# Tuning a nanobody against ribosomal protein bS6

The starting design is a nanobody that rests its CDR2 region against the β-sheet of bS6, a small ribosomal subunit protein from Alphaproteobacteria. All structures here are modeled, and the effects on binding are estimates that no experiment has tested.

Target sequence: MALYEHIFIVRPDVSPAQMESLLEETKALIEEKGGKTGKIEYWGLRNLSYRINKSRKGHYGLIDIDAEADVINELERLQRLSEDVIRHMTLRVEAHTEEPSAILTKKDDRRGRRERN

Starting nanobody: DVQLQESGGGSVQAGGSLTLSCTASGLTSSNYVMGWYRQAPGKERELIATIYDEGFPFYKDSVQGRFIITRDNTGDNTKSTVTLQMNRLKPEDTAVYYCNTELRGSGEETWGQGTRVTVSS

Here is the predicted structure of the unmutated complex.
């Protein structure tokens, strides 16, 4: 068992409600295969493009996962076959944080972080 | 320990472009999120762009479509360079820009010394 942070991006023409459903389906899939999920976050529809005159967008989702590596491998395999998921990545981490991701909270305020160091 | 080397910045007229660069060294894995924050005089420091690995950028709404963050990692993941291409700059983009790294999971952060960007109208 190990701890992971999984991020995936879904094609922009799904609705926010459909993205929320995909996050719940992904949670259920991980749990069906013997993993456990922690934080599940929808980061909204965001720009993917690094080309100024062509912008693509995607719905970002984050799922914290506690599982065996073969659960992660199977999840990523299924996501590569999906017509909805356009990118994904998984990071192995030492711990999951309980607070919401900075992307969700810092839209308005990051006071606590800038006063450190 | 992670060490950051920032470069770029300066003064430009509105509508112009600037490129900021930040090289992080001493990374122990690919699990660092890198990005740029800025702080205008009298304002709170704010996140403007981050990038997970080389293909997962995130942008603050006010810079989306104008700023482009890219990241190149070395093959052994001990060093990473993040570039912020800032296009169609506006006077409200005037700020000190800080490079940041965060090790995901631990919350360990390293901050750059800051790079001044001035956009005149």
């Amino acid at each position: 068992m190990a701890l992971y942070e999984h991020i995936f991006i879904v094609r922009p023409d799904v609705s926010p409600a459909q993205m929320e459903s995909l996050l719940e389906e992904t949670k259920a899939l991980i749990e069906e295969k013997g993993g456990k999920t922690g934080k599940i976050e929808y980061w909204g529809l965001r720009n993917l493009s690094y080309r100024i005159n062509k912008s693509r967008k995607g719905h970002y989702g984050l799922i914290d996962i506690d599982a065996e590596a073969d659960v992660i491998n199977e999840l990523e395999r299924l996501q590569r076959l999906s017509e909805d998921v356009i990118r994904h990545m998984t990071l192995r981490v030492e711990a999951h944080t309980e607070e919401p991701s900075a992307i969700l909270t810092k839209k308005d305020d990051r006071r606590g972080r800038r006063e450190r160091n | 320990d992670v060490q950051l080397q920032e470069s770029g910045g300066g003064s430009v007229q509105a509508g112009g472009s600037l490129t900021l660069s930040c090289t992080a060294s001493g990374l122990t894995s690919s699990n660092y999120v890198m990005g740029w924050y800025r702080q205008a005089p009298g304002k709170e420091r704010e996140l403007i762009a981050t990038i997970y690995d080389e293909g997962f950028p995130f942008y603050k709404d006010s810079v989306q479509g104008r700023f482009i963050i890219t990241r190149d990692n070395t093959g052994d993941n001990t060093k990473s360079t993040v570039t912020l291409q800032m296009n169609r700059l506006k006077p409200e983009d005037t700020a000190v820009y800080y490079c940041n790294t965060e090790l995901r999971g631990s919350g360990e952060e390293t901050w750059g010394q800051g790079t001044r960007v001035t956009v005149s109208s």

Residues are numbered sequentially along each chain, without an antibody numbering scheme. The binder's F56 nestles among target I7, I9, R87, H88 and M89, while its Y52 lies against target I7, W43 and M89. Salt bridges join binder R104, D61 and E44 to target E5, R46 and R111, respectively. Each variant is compared with the parent sequence, the best design up to that point.

## 1. S30N and F58I

The variant carrying S30N in CDR1 and F58I in CDR2 is predicted to bind more tightly. Residue 30 only grazes target L91 before and after. Isoleucine 58 keeps phenylalanine's contact with target I103 and exchanges target R46 for W43 and Y60. These aromatic neighbors may suit a compact hydrophobic side chain, though neither mutation is tested alone. Both are carried forward.

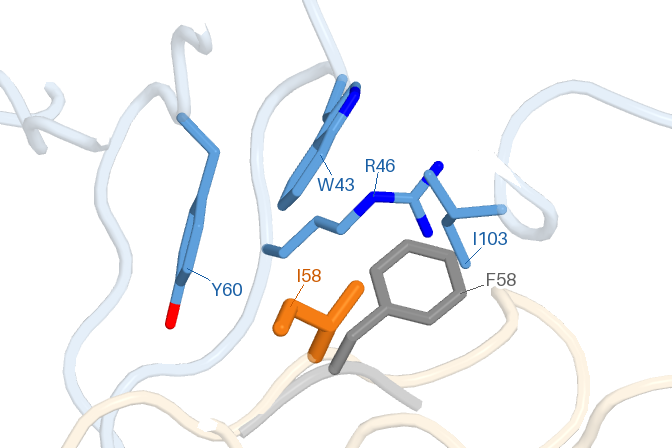
F58I, with the old side chain in gray, the new one in orange, and target W43, R46, Y60 and I103 in blue. Each close-up shows one of several predicted models, with close polar atoms joined by dashes; the text counts only contacts that most of the models share.

## 2. Y52L and Y59E

Together, Y52L and Y59E in CDR2 are predicted to be deleterious. In the parent sequence, Y52 touches target I7, W43, M89 and L91, while Y59 leans on target N47 and hydrogen-bonds with R46 and S49. The variant cannot be placed reliably, so lost aromatic packing is only a plausible explanation.

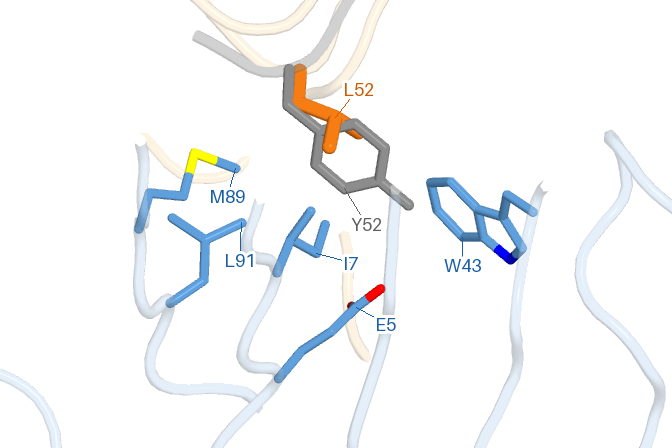
Y52L among target E5, I7, W43, M89 and L91.

## 3. Y52I

With Y52I alone, the nanobody is predicted to bind much more weakly. No dependable pose emerges, but hydrophobicity seems insufficient here: isoleucine probably lacks the reach and flat face with which tyrosine covers the patch around target I7 and M89.

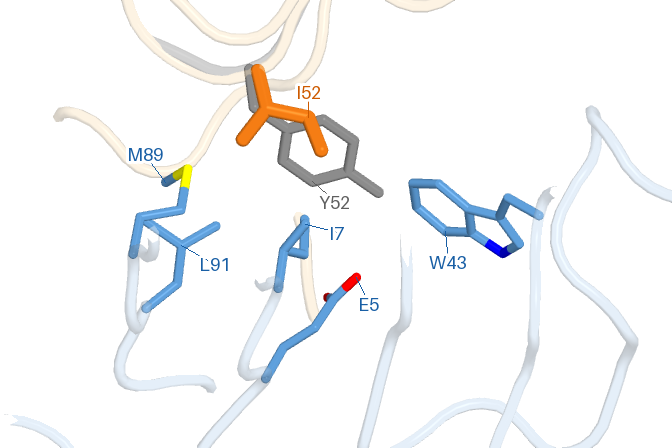
Y52I laid onto the parent's pose, with target E5, I7, W43, M89 and L91.

## 4. D53P and Y59E

Pairing D53P with Y59E is predicted to be strongly deleterious. Binder D53 only brushes target M89, but proline could distort CDR2, and glutamate may be unable to reproduce Y59's fit against target N47 and S49. The variant's placement is uncertain, and either mutation could be responsible.

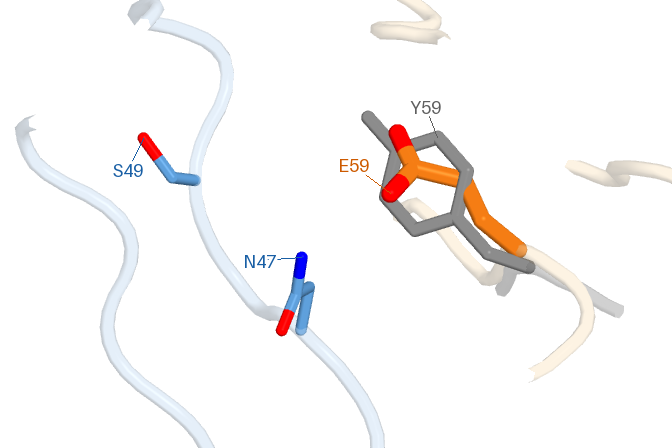
Y59E superimposed on the parent's pose, beside target N47 and S49.

## 5. L103R

L103R, in CDR3, is predicted to be beneficial. Leucine has no steady partner on the target, whereas arginine forms a salt bridge with target E94, in a loop. A long, positively charged side chain appears to put an idle position to work. R103 joins the parent sequence.

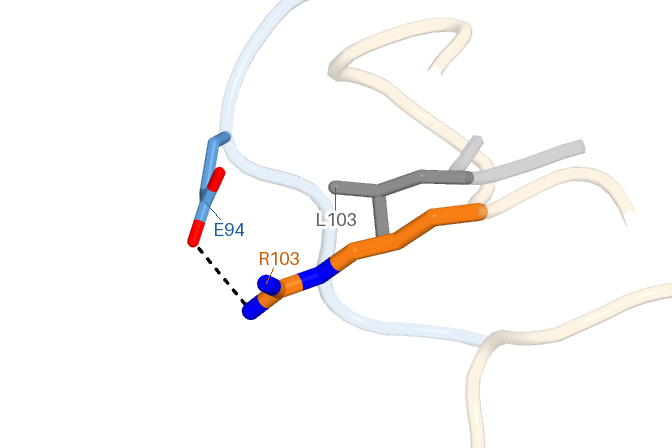
L103R beside target E94.

## 6. Y52F and F56N

Combining Y52F and F56N gives a variant predicted to bind far more weakly. Position 52 keeps its ring but loses its hydroxyl, while position 56 trades the ring that meets target I7, I9 and M89 for a small polar amide. The latter is the more drastic chemical change, but their effects cannot be separated, and the pose is unresolved.

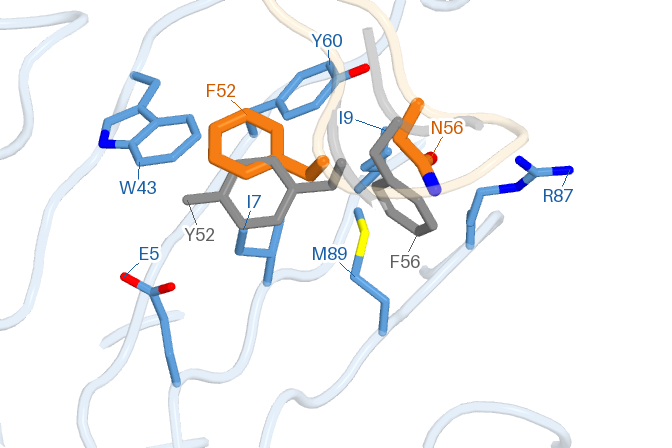
F56N and Y52F with target E5, I7, I9, W43, Y60, R87 and M89.

## 7. G55L and P57L

Two leucines in CDR2, G55L and P57L, are predicted to weaken binding. Like glycine, L55 merely skims target R87. L57 preserves the backbone hydrogen bond to target Y60 but rests on target S49 in place of L48 and Y50.

The nanobody shifts: its E46 and I58 gain contacts with target K107 and R46, while its L47 leaves target A102 and its Y59 lets go of target R46 and N47. The gains apparently fail to cover the losses.

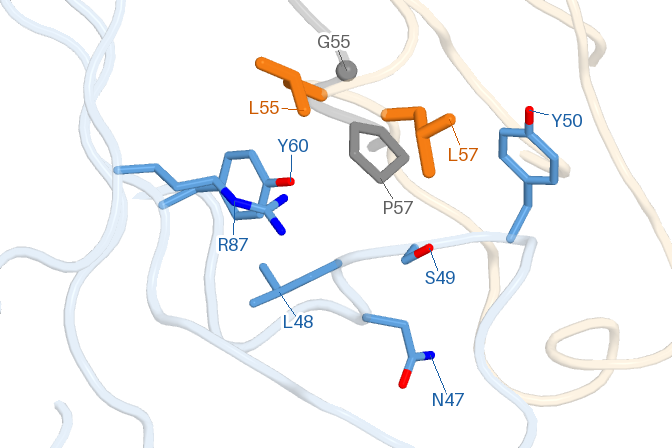
P57L and G55L with target N47, L48, S49, Y50, Y60 and R87.

## 8. E54Y

The CDR2 mutation E54Y is predicted to be highly deleterious. Binder E54 has no lasting target contact to lose, and the variant yields no trustworthy pose, so the contacts do not explain this result.

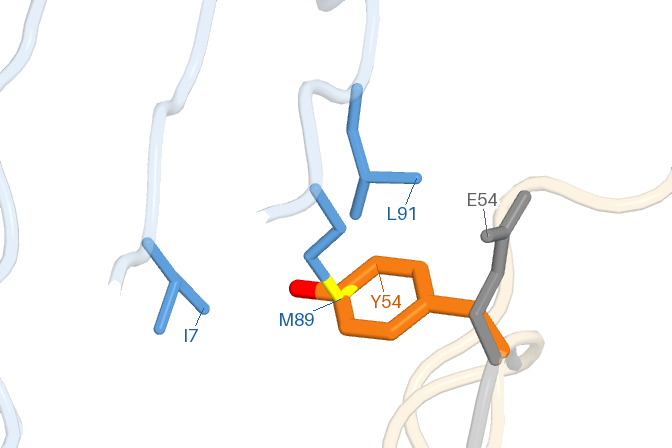
E54Y laid onto the parent's pose, near target I7, M89 and L91.

## 9. R103K

The R103K variant is predicted to bind more weakly. Lysine keeps the positive charge, yet the salt bridge to target E94 fades to a glancing contact. The pose also shifts, bringing binder D53 against target M89. Arginine's longer reach and broad guanidinium group may matter as well as its charge.

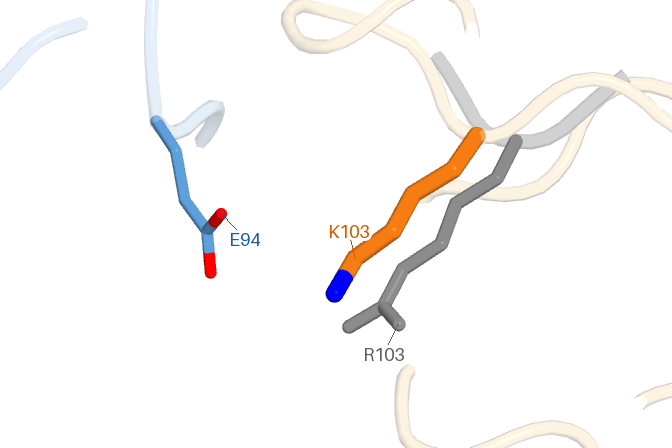
R103K beside target E94.

## 10. P57S and R104K

Introducing P57S with R104K is predicted to weaken binding sharply. The pair removes the proline ring that sits against target L48 and Y50, along with the CDR3 arginine that pairs with target E5. Either loss could matter, and where the new side chains settle is unclear.

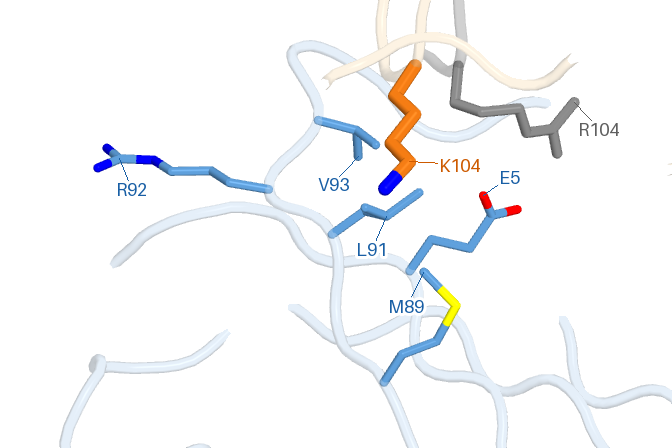
R104K overlaid on the parent's pose, with target E5, M89, L91, R92 and V93.

## 11. D53N and E54Q

With D53N and E54Q, which turn two CDR2 acids into amides, the nanobody is predicted to bind more tightly. Residue 53 has no steady target contact in either form, but Q54 gains one with target M89. Neutral side chains may be easier to accommodate beside this largely hydrophobic patch. Both mutations enter the parent sequence, their separate contributions unknown.

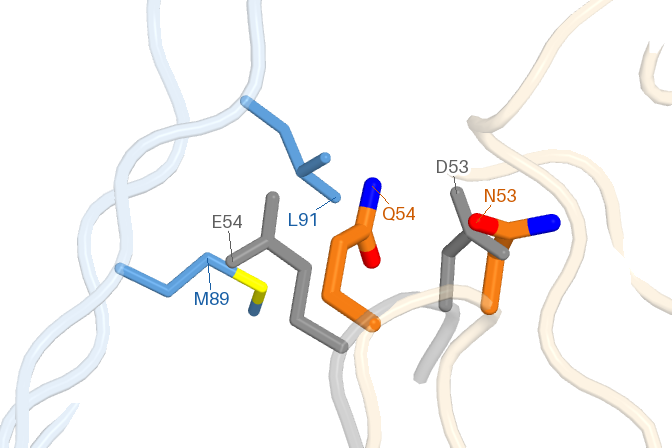
E54Q and D53N near target M89 and L91.

## 12. F56S and R103Y

F56S plus R103Y is predicted to be strongly deleterious. Serine is probably too small and polar to replace phenylalanine against target I7, I9 and M89, and tyrosine lacks the charge for a salt bridge with target E94. Without a reliable pose, both explanations rest on the parent's contacts.

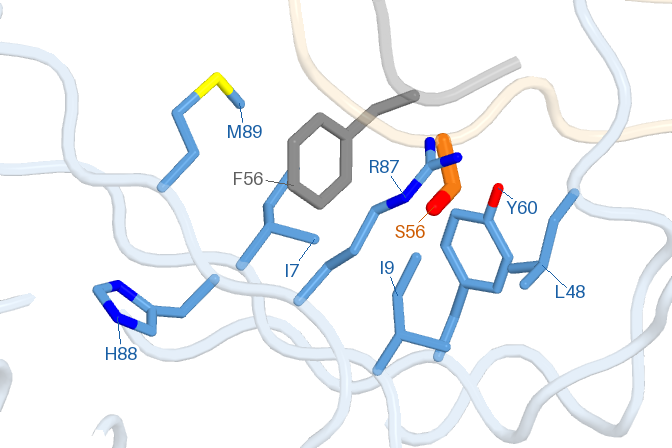
F56S laid onto the parent's pose, among target I7, I9, L48, Y60, R87, H88 and M89.

## 13. F56W and P57M

The variant with F56W and P57M is predicted to bind much more weakly. Tryptophan retains phenylalanine's partners and adds target Y60. Methionine still touches target Y50 but loses target L48 and the backbone hydrogen bond to Y60.

In the shifted pose, binder R104 and G105 pick up target L91 and T97, while binder Y59 loses its hold on target R46, N47 and S49. The bulkier pair seems to pry CDR2 away from that stretch.

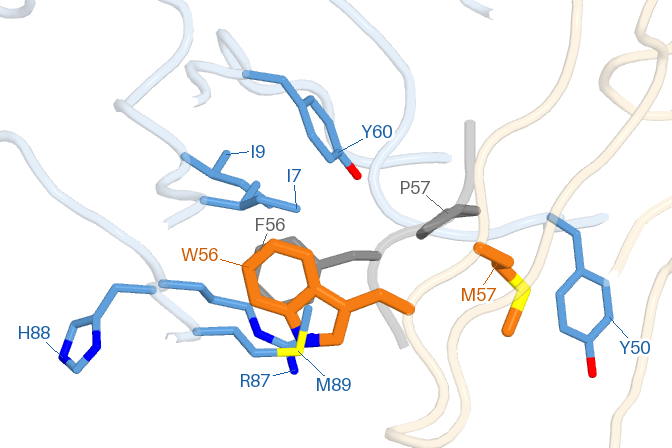
F56W and P57M with target I7, I9, Y50, Y60, R87, H88 and M89.

## 14. G55D and G105R

Replacing two glycines, through G55D in CDR2 and G105R in CDR3, is predicted to be very deleterious. G55 has no steady partner, and G105 only grazes target V93, A95 and T97, so direct contacts explain little. The loops may need glycine's flexibility or small size, though the variant's pose is too uncertain to tell.

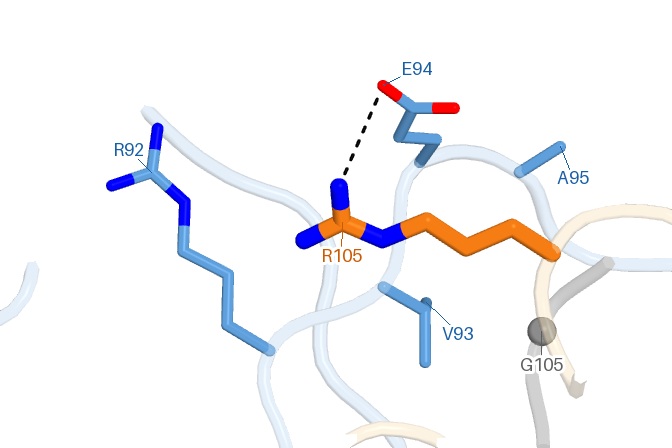
G105R near target R92, V93, E94 and A95.

## 15. Q54E and R103L

Restoring two starting residues with Q54E and R103L is predicted to weaken binding greatly. Position 54 loses its contact with target M89, and position 103 its salt bridge with target E94. This agrees with variants 5 and 11, without showing how the cost divides.

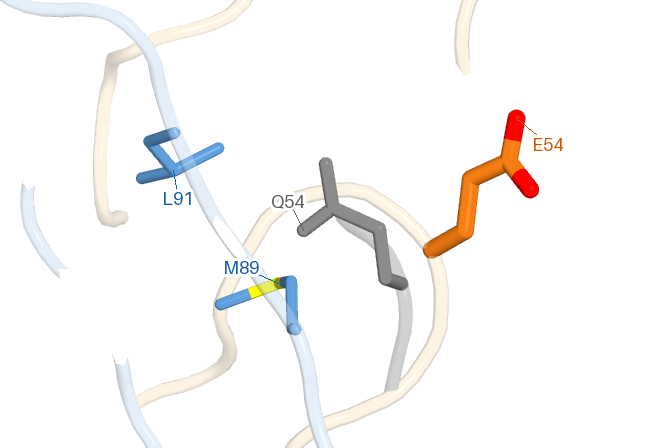
Q54E near target M89 and L91.

## 16. F56Y

On its own, F56Y is predicted to be deleterious. Tyrosine stays against target I9, R87 and M89 and hydrogen-bonds to the backbone of H88. However, it loses target I7, and binder Y59 loses its hydrogen bond to target S49. Accommodating the hydroxyl seems to cost more than the new bond returns.

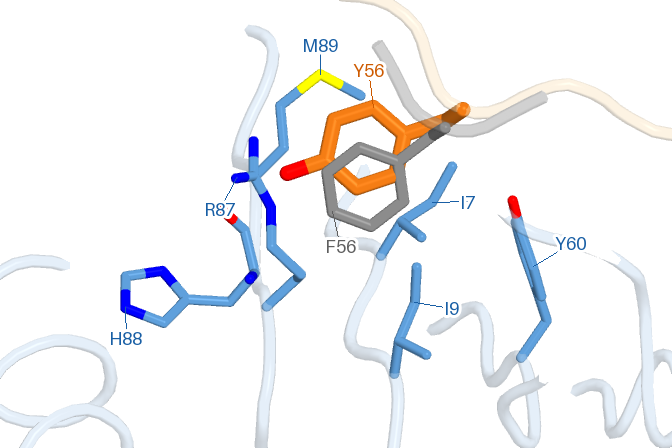
F56Y among target I7, I9, Y60, R87, H88 and M89.

## 17. F56H and P57L

A nanobody carrying F56H and P57L is predicted to bind far more weakly. Histidine offers a smaller, more polar ring to target I7, I9 and M89, and leucine lacks proline's rigidity beside target L48 and Y50. Both could contribute, but no convincing pose is available to show how.

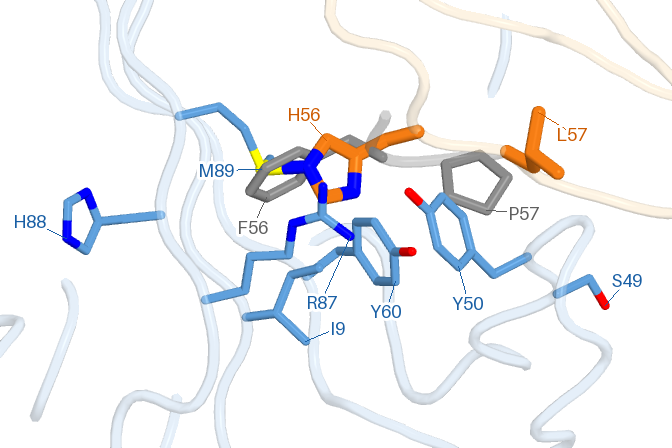
F56H and P57L with target I9, S49, Y50, Y60, R87, H88 and M89.

## 18. P57S

P57S alone is predicted to be strongly deleterious. Serine keeps the backbone hydrogen bond to target Y60 but gives up target L48 and Y50. Binder Y59 also loses target N47 and S49, and binder Q64 its hydrogen bond to target N47, although binder R104 gains target L91. Proline probably both supplies a nonpolar surface and holds its neighbors in position.

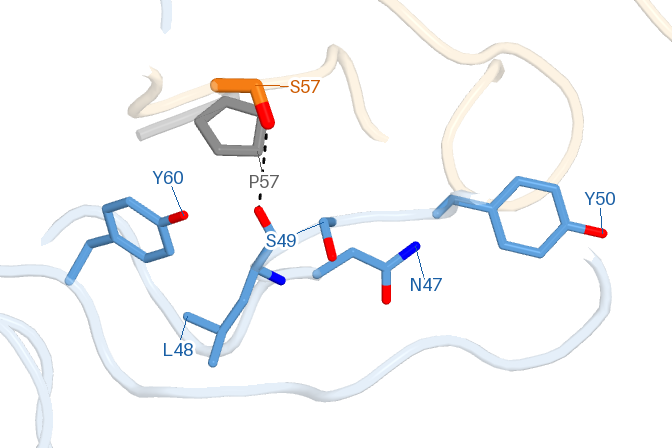
P57S with target N47, L48, S49, Y50 and Y60.

## The final design

Variant 11 is the best overall, carrying S30N, D53N, E54Q, F58I and L103R. It is predicted to bind much more tightly than the starting design, with moderate confidence in the modeled interface.

Final sequence: DVQLQESGGGSVQAGGSLTLSCTASGLTSNNYVMGWYRQAPGKERELIATIYNQGFPIYKDSVQGRFIITRDNTGDNTKSTVTLQMNRLKPEDTAVYYCNTERRGSGEETWGQGTRVTVSS

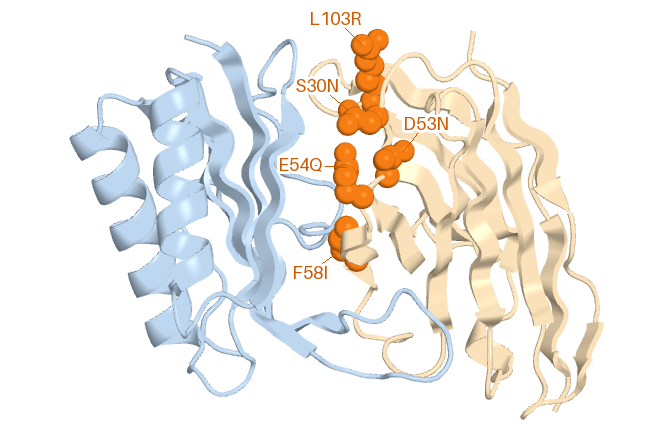
The final complex, with the target in pale blue, the binder in pale orange, and side chains that differ from the start as orange spheres.

## What bS6 wants from a binder

The predictions favor a closely fitted CDR2 over the target's hydrophobic sheet. Binder F56 covers target I7, I9 and M89, and binder Y52 meets target I7, M89 and L91 while hydrogen-bonding to E5. Binder P57 and Y59 hold the target's stretch from R46 to Y50, though Y59 is never mutated alone. Isoleucine at 58 and neutral amides at 53 and 54 are also favored, on the evidence of paired mutations.

Around this core, the modeled interface matches charges: binder R103 with target E94, binder R104 with target E5, and binder D61 with target R46. At 103, arginine is preferred over both leucine and lysine.

The predictions argue against aliphatic residues at 52, tyrosine at 54, more polar or larger replacements for F56, and giving up P57. Paired mutations also suggest keeping glycine at 55 and 105. Overall, they favor adding contacts at the edge of the interface while preserving the fit of its aromatic center.